# Side chains at the interface of a minibinder and an RBR-type E3 ubiquitin transferase

Target, an RBR-type E3 ubiquitin transferase from Cypriniformes (possibly one domain of it): MTENNDLKKFTPFDKDIKLVSKPNDLDPFDKDLSILRAELSCGHVTDPEALISCCKAQLDYGKTEFKCPLCEEEWPYDEVRKLAKLTIEEQSSFEEQLGTNTVKKKVDFRECPGCGTLIERSDDSNLNVRCSVCTVKTGKAYEFCWQCMREWKEPQLQADRCGNAGCFIDQKLLRECLMITLENGAQCPKIRKCPSCGMLIEHDNTGCNNMECPECENTFCFICLKPEHNYYNFLPCTLAPRQLNTESESE

Starting minibinder, 68 residues: MSDDDLEVLEYEVEADSPKQALLRALALYAELRRQVKAGSNRLLIVIDRDGDNIYTVRVGRDPEELLR

The two are predicted to dock like this:
């Protein structure tokens, strides 16, 4: 249990604040006229704690600007910071939340993986995004996948396929590829996703159950997806099911 | 005016990271919030570190102007 005895107050020495001895418009139970309060730019009267509570509720609701609940006039952030007597920690928290709410309303901004530039998406149906800042920097086109945020690997077969392991469209390859038969007689899918890094790997037709991932150098069994092991003359491994992408992304 | 007439907006902020610099710039500068919320105009935002805790946030549409 925590008690907070460090209540924020106005004094006559607070500068650049319109100090008044009026009831608190934002807290109907706070009417003591001996207490100094402040007049907001909208004309309504508050103390620091009532202003903090009101603004925090607005931030939690997802607002991108502060408005008076009584008259709908906007309170500039500079005013809120000053009149609420926000500490440095409170300022950081308010600023992060206000900025986060603003960005969340525009889901079409994402960071270029090549340079960090924030880019507004120009076509909702096309996952291929070209970063014009990277292109100017290097003189070469730089493209990335809007869905997985990795450099675009495949030539355009469809607008929604980038060629990166674990991207949503890879499910068809994993689900539908042919089964192959290895030298030991075991069958496995022709295409597997590397258990370590997620890269799609096509079996090299050597007949061997173990395959090395060309991206991360992990070696694993194509039959069971466990680390490299000898299948002959030892306990046989169990065929692992076809790998399906986990649909964990939300809107 | 057209979207091509947007001048580069530039803000210097104190922050611990580029993400914090963006969020703080959005909180401090209402014009930046208006531009981001408008969402109609192919904005690019470039954030440069100028010192230990100092970042410059630049907003516009011309990559050459943003990189200057």
């Amino acid at each position: 249990m925590t008690e907070n005895n460090d209540l924020k107050k106005f004094t006559p020495f607070d500068k650049d604040i319109k100090l008044v001895s009026k009831p608190n418009d934002l807290d109907p139970f706070d009417k003591d006229l001996s207490i100094l309060r402040a007049e907001l730019s909208c004309g309504h009267v508050t103390d620091p704690e009532a202003l903090i509570s009101c603004c925090k509720a607005q931030l939690d609701y997802g607002k991108t600007e502060f408005k008076c609940p009584l008259c709908e006039e906007e309170w500039p952030y500079d005013e809120v910071r000053k009149l609420a007597k926000l500490t440095i920690e409170e300022q950081s928290s308010f600023e992060e939340q206000l900025g986060t709410n603003t960005v969340k309303k525009k889901v079409d901004f994402r960071e270029c993986p090549g340079c960090g530039t924030l880019i507004e998406r120009s076509d909702d149906s096309n996952l291929n995004v070209r970063c014009s800042v990277c292109t100017v920097k290097t003189g070469k086109a730089y493209e990335f996948c809007w869905q997985c945020m990795r450099e675009w690997k495949e030539p355009q077969l469809q607008a929604d396929r980038c060629g990166n392991a674990g991207c949503f469209i890879d499910q068809k390859l994993l689900r539908e590829c042919l089964m192959i038969t290895l030298e030991n007689g075991a069958q496995c899918p022709k295409i597997r996703k590397c258990p370590s890094c997620g890269m799609l790997i096509e079996h090299d037709n050597t007949g061997c159950n173990n395959m090395e991932c060309p991206e991360c150098e992990n070696t694993f069994c194509f039959i069971c997806l466990k680390p490299e092991h000898n299948y002959y003359n030892f306990l046989p491994c169990t065929l692992a099911p076809r790998q399906l992408n986990t649909e964990s992304e939300s809107e | 005016m057209s979207d091509d007439d947007l001048e580069v907006l530039e803000y210097e902020v104190e922050a611990d990271s580029p993400k914090q610099a963006l969020l703080r710039a959005l909180a401090l500068y209402a014009e930046l919030r208006r531009q981001v919320k408008a969402g109609s105009n192919r904005l690019l935002i470039v954030i440069d570190r100028d010192g230990d805790n100092i970042y410059t946030v630049r907003v516009g549409r011309d990559p050459e102007e943003l990189l200057r």

The site comprised a target helix carrying Glu95, Gly99 and Thr102, a strand region with Phe109 and Thr117 to Glu120, and a helical patch around Val133 and Val136. The binder set its helices 1 and 2 against the target helix, its strand 2 along the strand region, and its C-terminal loop over the patch.

All structures and outcomes here were computed, so statements about binding describe the predicted quality of an interface and were never tested by experiment. Each mutant was made from, and compared with, the best design at that point, called the template.

## The two helices and the adjoining strand

In the V36M+K37L mutant, predicted recognition of the target was better. Both positions lay in binder helix 2. Val36 had rested on target Thr102 and Phe109, and the longer methionine reached Val103 and Phe109. Binder Lys37 had formed a hydrogen bond to target Thr64 and a salt bridge with target Glu65. Leucine gave up both, but stayed against Thr64 and Thr102 and added target Lys106. Binder Leu26 also picked up target Thr102.

Nonpolar packing may have been worth more here than the lysine's polar links, although neither replacement was tested alone. This mutant became the template.

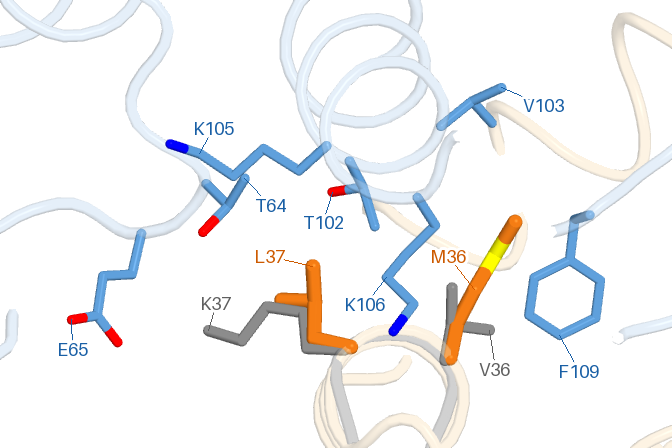
V36M+K37L beside target Thr64, Glu65, Thr102, Val103, Lys106 and Phe109, with old side chains gray, new ones orange and target residues blue. Only one of the repeated predictions is pictured each time, with dashes for its possible hydrogen bonds; the description keeps to bonds found in a majority of the models.

For L28R, the predicted binding outlook was positive. Leu28, in binder helix 1, had leaned on target Tyr77. Arginine instead lay against target Glu95 and formed a salt bridge with it. Its long chain can pack while delivering a positive charge, which probably suited this acidic stretch of the target helix. Arg28 was carried forward in the template.

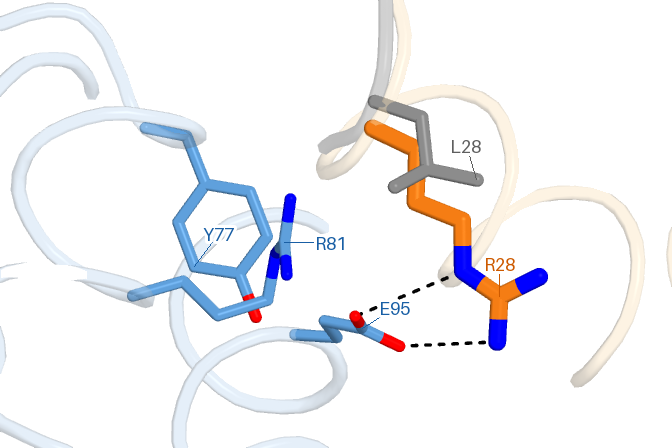
L28R with target Tyr77, Arg81 and Glu95.

The modelled effect of A27D+I45L was to weaken binding greatly. Binder Ala27 had sat against target Glu95 and Leu98. Ile45, in binder strand 2, had touched target Phe109 and Leu118 and shared a backbone hydrogen bond with the latter. The mutant could not be placed reliably, so its contacts were unknown. An aspartate beside Glu95 would risk charge repulsion, and leucine lacks the β-branching that suits isoleucine to a strand. Either could have contributed, and the template was kept.

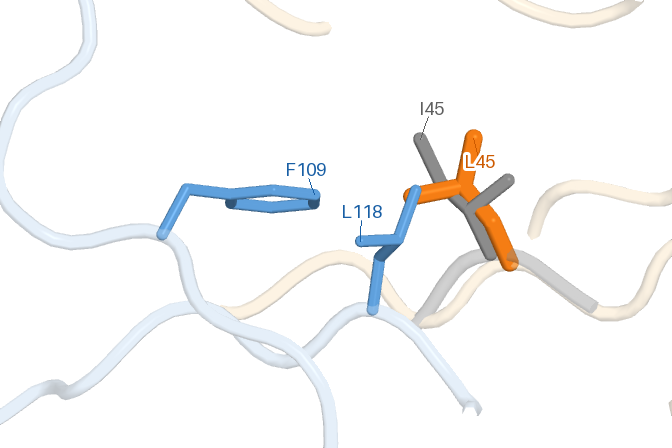
I45L, overlaid on the template's pose, with target Phe109 and Leu118.

M36S probably left the binder holding the target far less tightly, according to the prediction. In this template, binder Met36 lay on target Thr102 and Phe109, with a backbone hydrogen bond to target Lys106. Serine made no stable contact. The loss spread to other positions, as binder Leu26 left target Gly99 and binder Arg33 left target Leu98. A short polar side chain apparently could not cover the surface beside Phe109, and Met36 was retained.

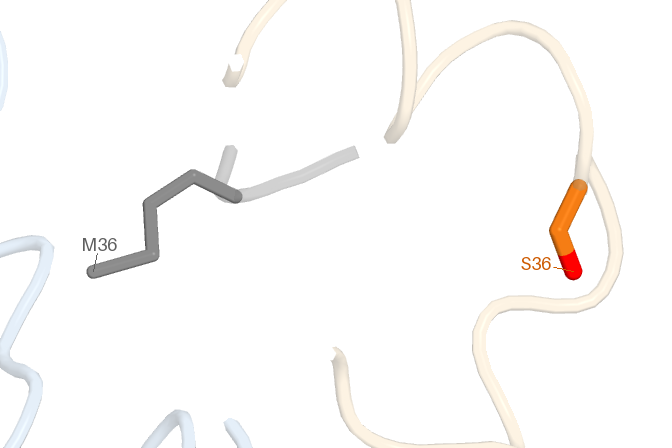
M36S, with the template overlaid on the mutant's pose and no target residue near enough to draw.

In the L26K mutant, computed recognition of the target was far poorer. Leu26 of binder helix 1 had fitted against target Gly99 and Thr102, whereas the lysine mutant gave no trustworthy arrangement of the complex. Glycine leaves a shallow hollow on a helix that a nonpolar side chain can cover. Lysine there would presumably have buried a charge without a partner. The replacement was dropped.

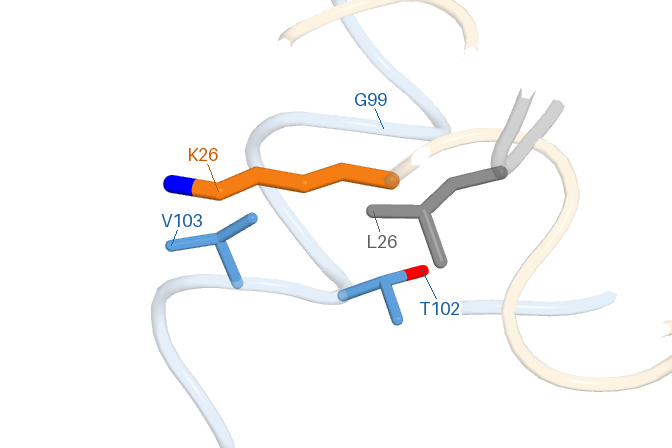
L26K, overlaid on the template's pose, with target Gly99, Thr102 and Val103.

The predicted binding outlook for A38L was neutral. Ala38, in binder helix 2, had made only a backbone hydrogen bond to target Lys106, and leucine had no persistent contact with the target. That bond seemed to matter little, and the larger side chain found nothing to cover. The template kept its alanine.

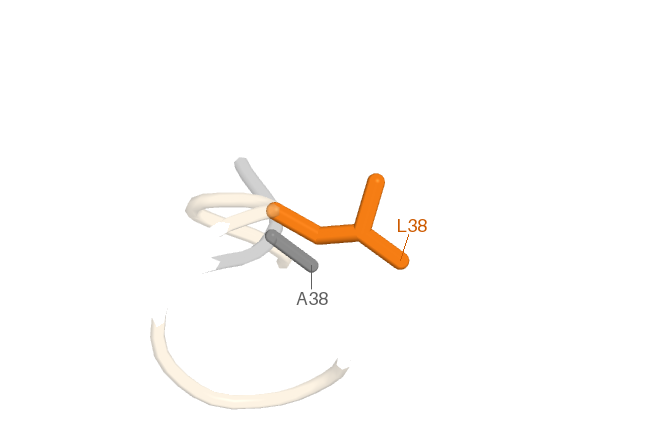
A38L, with no target residue near enough to draw.

## Strand 2, the loops and their helical neighbours

L37W+L44Y was predicted to weaken binding severely. Binder Leu37 had nestled among target Thr64, Thr102 and Lys105, while binder Leu44 lay across target Thr117 and Ile119. No dependable binding mode emerged for the mutant. Both replacements put a large, rigid ring where a leucine had fitted, so crowding was plausible, but it could not be assigned to either position. Both leucines stayed.

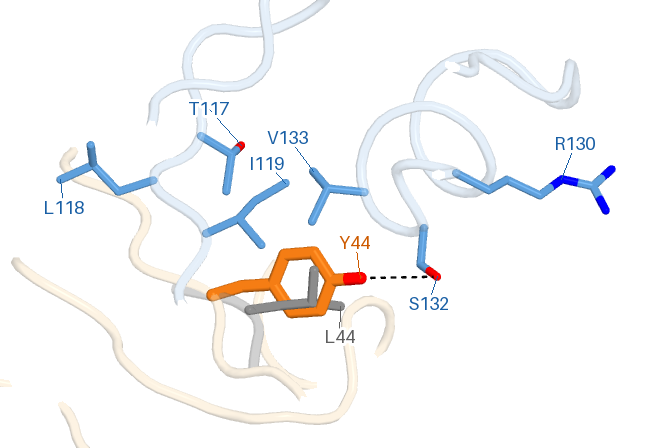
L44Y with target Thr117, Leu118, Ile119, Arg130, Ser132 and Val133.

With L43M+I45V, the binder was expected to hold the target less tightly. Leu43, in the binder loop before strand 2, had contacted target Phe109 and Glu120 and paired its backbone with that of Glu120. Binder Ile45 had covered target Phe109 and Leu118. In the mutant, both new side chains touched only target Thr117, and the backbone bond to Leu118 passed from binder position 45 to Leu44, which itself left Thr117.

This suggested that the strand had slipped by a residue, at the cost of its packing on Phe109. The binder helices also lost contacts with target Gly99 and Leu98. Neither replacement was kept.

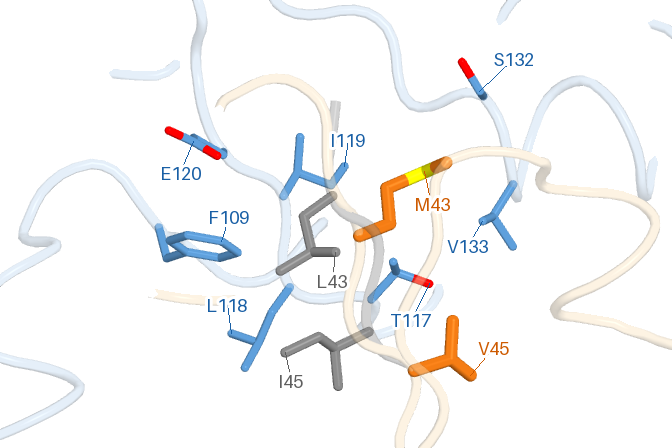
L43M+I45V with target Phe109, Thr117 to Glu120, Ser132 and Val133.

In the L22Y+P63L mutant, predicted recognition was much poorer. Leu22 of binder helix 1 had touched target Leu118, and Pro63 of the binder's C-terminal loop had sat on target Ser132, Val133 and Val136. The mutant's placement was too uncertain to read. Tyrosine may have been too bulky, or the loop may have needed proline's rigidity, and the pair did not separate these possibilities. The template was unchanged.

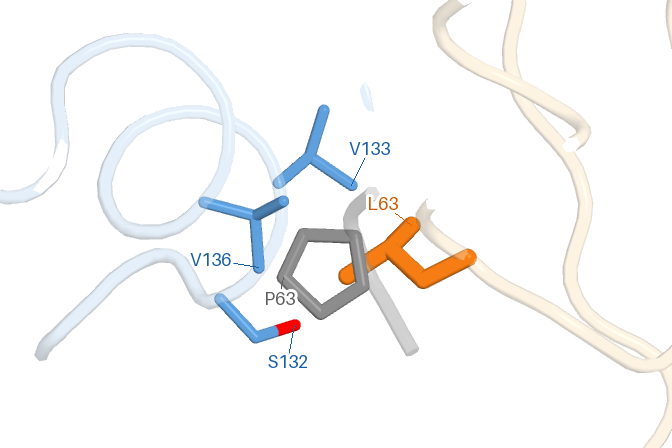
P63L with target Ser132, Val133 and Val136.

## Around target Gly99 and Phe109

For L26Q, the computed binding outlook was strongly negative. Binder Leu26 had covered target Gly99 and Thr102, and with glutamine the complex could not be modelled with confidence. Glutamine is uncharged, so charge alone could not explain both this result and that of lysine. The simpler inference was that the position needed leucine's nonpolar surface or branched shape. Leu26 stayed.

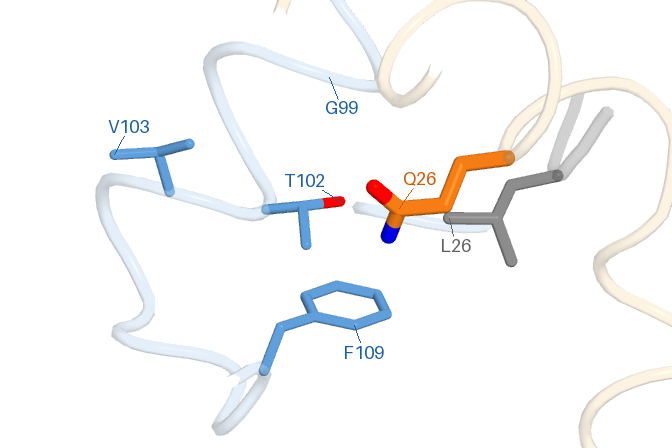
L26Q with target Gly99, Thr102, Val103 and Phe109.

The predicted effect of M36F+E65L was to strengthen binding. Binder Met36 had lain on target Thr102 and Phe109, with a backbone hydrogen bond to Lys106. Phenylalanine lacked that bond but packed against target Thr102, Val103, Lys106 and Phe109. Binder position 65, in the C-terminal loop, had no lasting target contact as either glutamate or leucine.

The ring's broader coverage was the likelier cause, in keeping with the poor result for serine, though no mutant isolated it. Binder Leu26 and Arg33 lost target Gly99 and Leu98, respectively, just as in M36S, so those losses alone probably did not explain that earlier result. Both replacements entered the template.

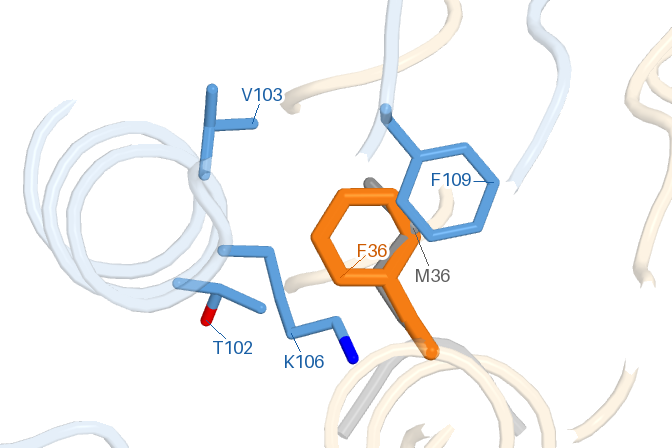
M36F with target Thr102, Val103, Lys106 and Phe109.

L22F+L23S was expected to leave the binder far less tightly bound. In binder helix 1, Phe22 kept leucine's contact with target Leu118 and added Val103. Binder Leu23 had rested on target Gly99, whereas serine only grazed Glu96, Gly99 and Thr100.

Elsewhere, binder Arg28 lost its packing and salt bridge with target Glu95, and binder Arg33 exchanged a hydrogen bond to the target Thr64 backbone for a salt bridge with target Glu120. Binder Leu26 and Tyr29 gained target Phe109. The new contacts apparently did not make up for those lost, and the mutant was set aside.

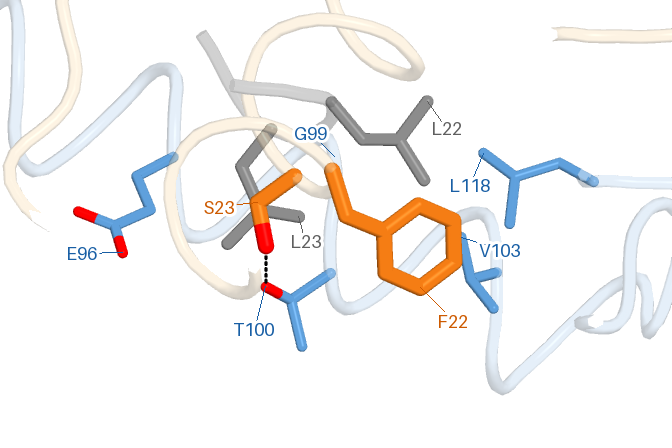
L22F+L23S with target Glu96, Gly99, Thr100, Val103 and Leu118.

In the L43E+E64F mutant, modelled recognition of the target was poorer. Binder Leu43 had touched target Phe109 and hydrogen-bonded through its backbone to target Glu120. Glutamate lost those bonds and merely brushed Phe109 and Leu118. Binder position 64 contacted target Val136 before and after. Binder Leu44 lost target Ile119, while binder Leu37 gained target Lys105.

The contacts pointed toward position 43, where a carboxylate would be poorly matched to an aromatic ring and another acid, but a cost from Phe64 could not be excluded. The template was kept.

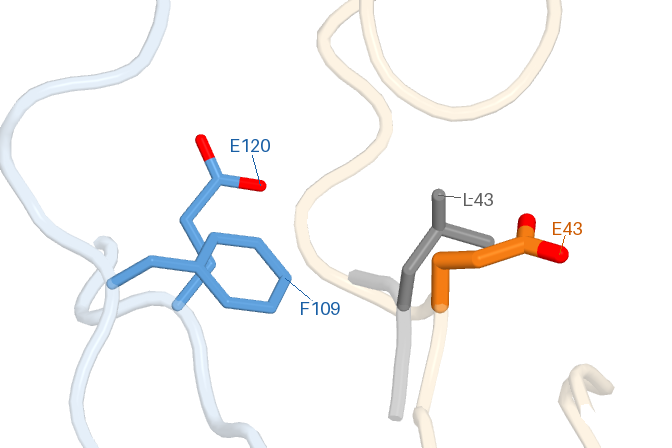
L43E with target Phe109 and Glu120.

R24A+I45L was computed to weaken binding sharply. Arg24 of binder helix 1 had hydrogen-bonded to target Ser92, and binder Ile45 had held target Phe109 and Leu118. The mutant had no reliable position on the target. Alanine could not supply the arginine's side-chain bond, but I45L had also been part of an earlier large loss. That cast suspicion on leucine at 45, although it was never tested alone. Neither replacement was adopted.

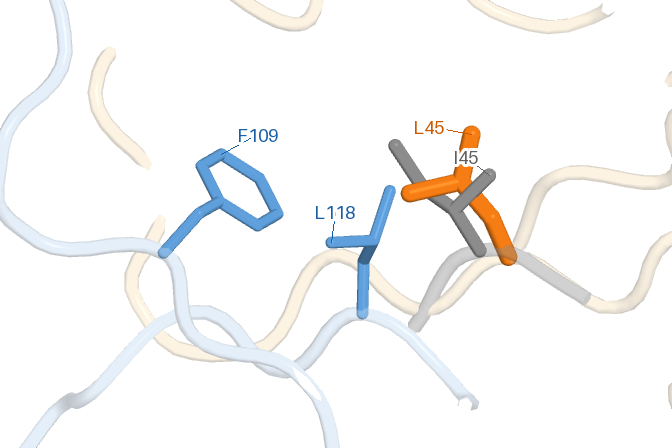
I45L, superposed on the template's pose, beside target Phe109 and Leu118.

The predicted binding outlook for L23N was strongly negative. Binder Leu23 had covered target Gly99, while asparagine only skimmed Glu95, Glu96, Gly99 and Thr100, and the binder shifted. Its Arg28 left target Glu95 for a salt bridge with Asp78, its Leu26 lost target Thr102, and its Tyr29 met target Val107 and Phe109. Leucine over Gly99 therefore seemed to help seat helix 1, which also fitted the result for the mutant containing Ser23. The template stayed as it was.

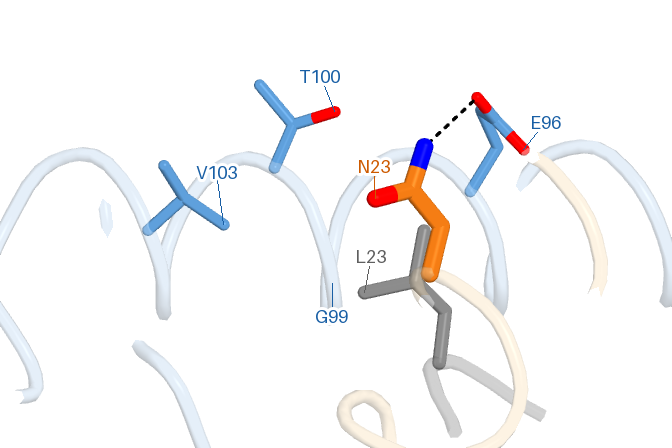
L23N with target Glu96, Gly99, Thr100 and Val103.

## The whole interface

The best design overall was the template that emerged from M36F+E65L. It differed from the start by L28R+V36F+K37L+E65L, ranked far above it in predicted binding, and had a confidently modelled interface.

Final sequence: MSDDDLEVLEYEVEADSPKQALLRALARYAELRRQFLAGSNRLLIVIDRDGDNIYTVRVGRDPELLLR

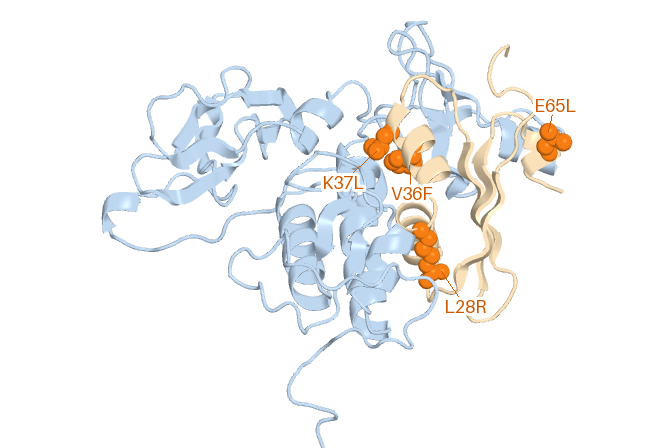
The final complex, with the target pale blue, the binder pale orange and the side chains of L28R+V36F+K37L+E65L as orange spheres.

Along the target helix, the predictions favored a mostly nonpolar binder face: leucines at 23 and 26 over target Gly99 and Thr102, a small alanine at 27, and leucine at 37. Binder position 36 did best with a large hydrophobic side chain, with phenylalanine spanning target Val103 and Phe109. At the acidic edge, they favored arginine at 28, paired with target Glu95.

Along the target strand, the favored designs kept binder Leu43, Leu44 and Ile45, combining nonpolar packing with backbone bonds to target Leu118 and Glu120. They also kept binder Leu22 on target Leu118, and binder Pro63 on the patch at target Val133 and Val136.

The clearest things to avoid were polar side chains at binder positions 23, 26 and 36. On the weaker evidence of paired replacements, the predictions also disfavored acids at 27 and 43, bulky rings at 22, 37 and 44, loss of Arg24 or Pro63, and even conservative changes at 43 and 45.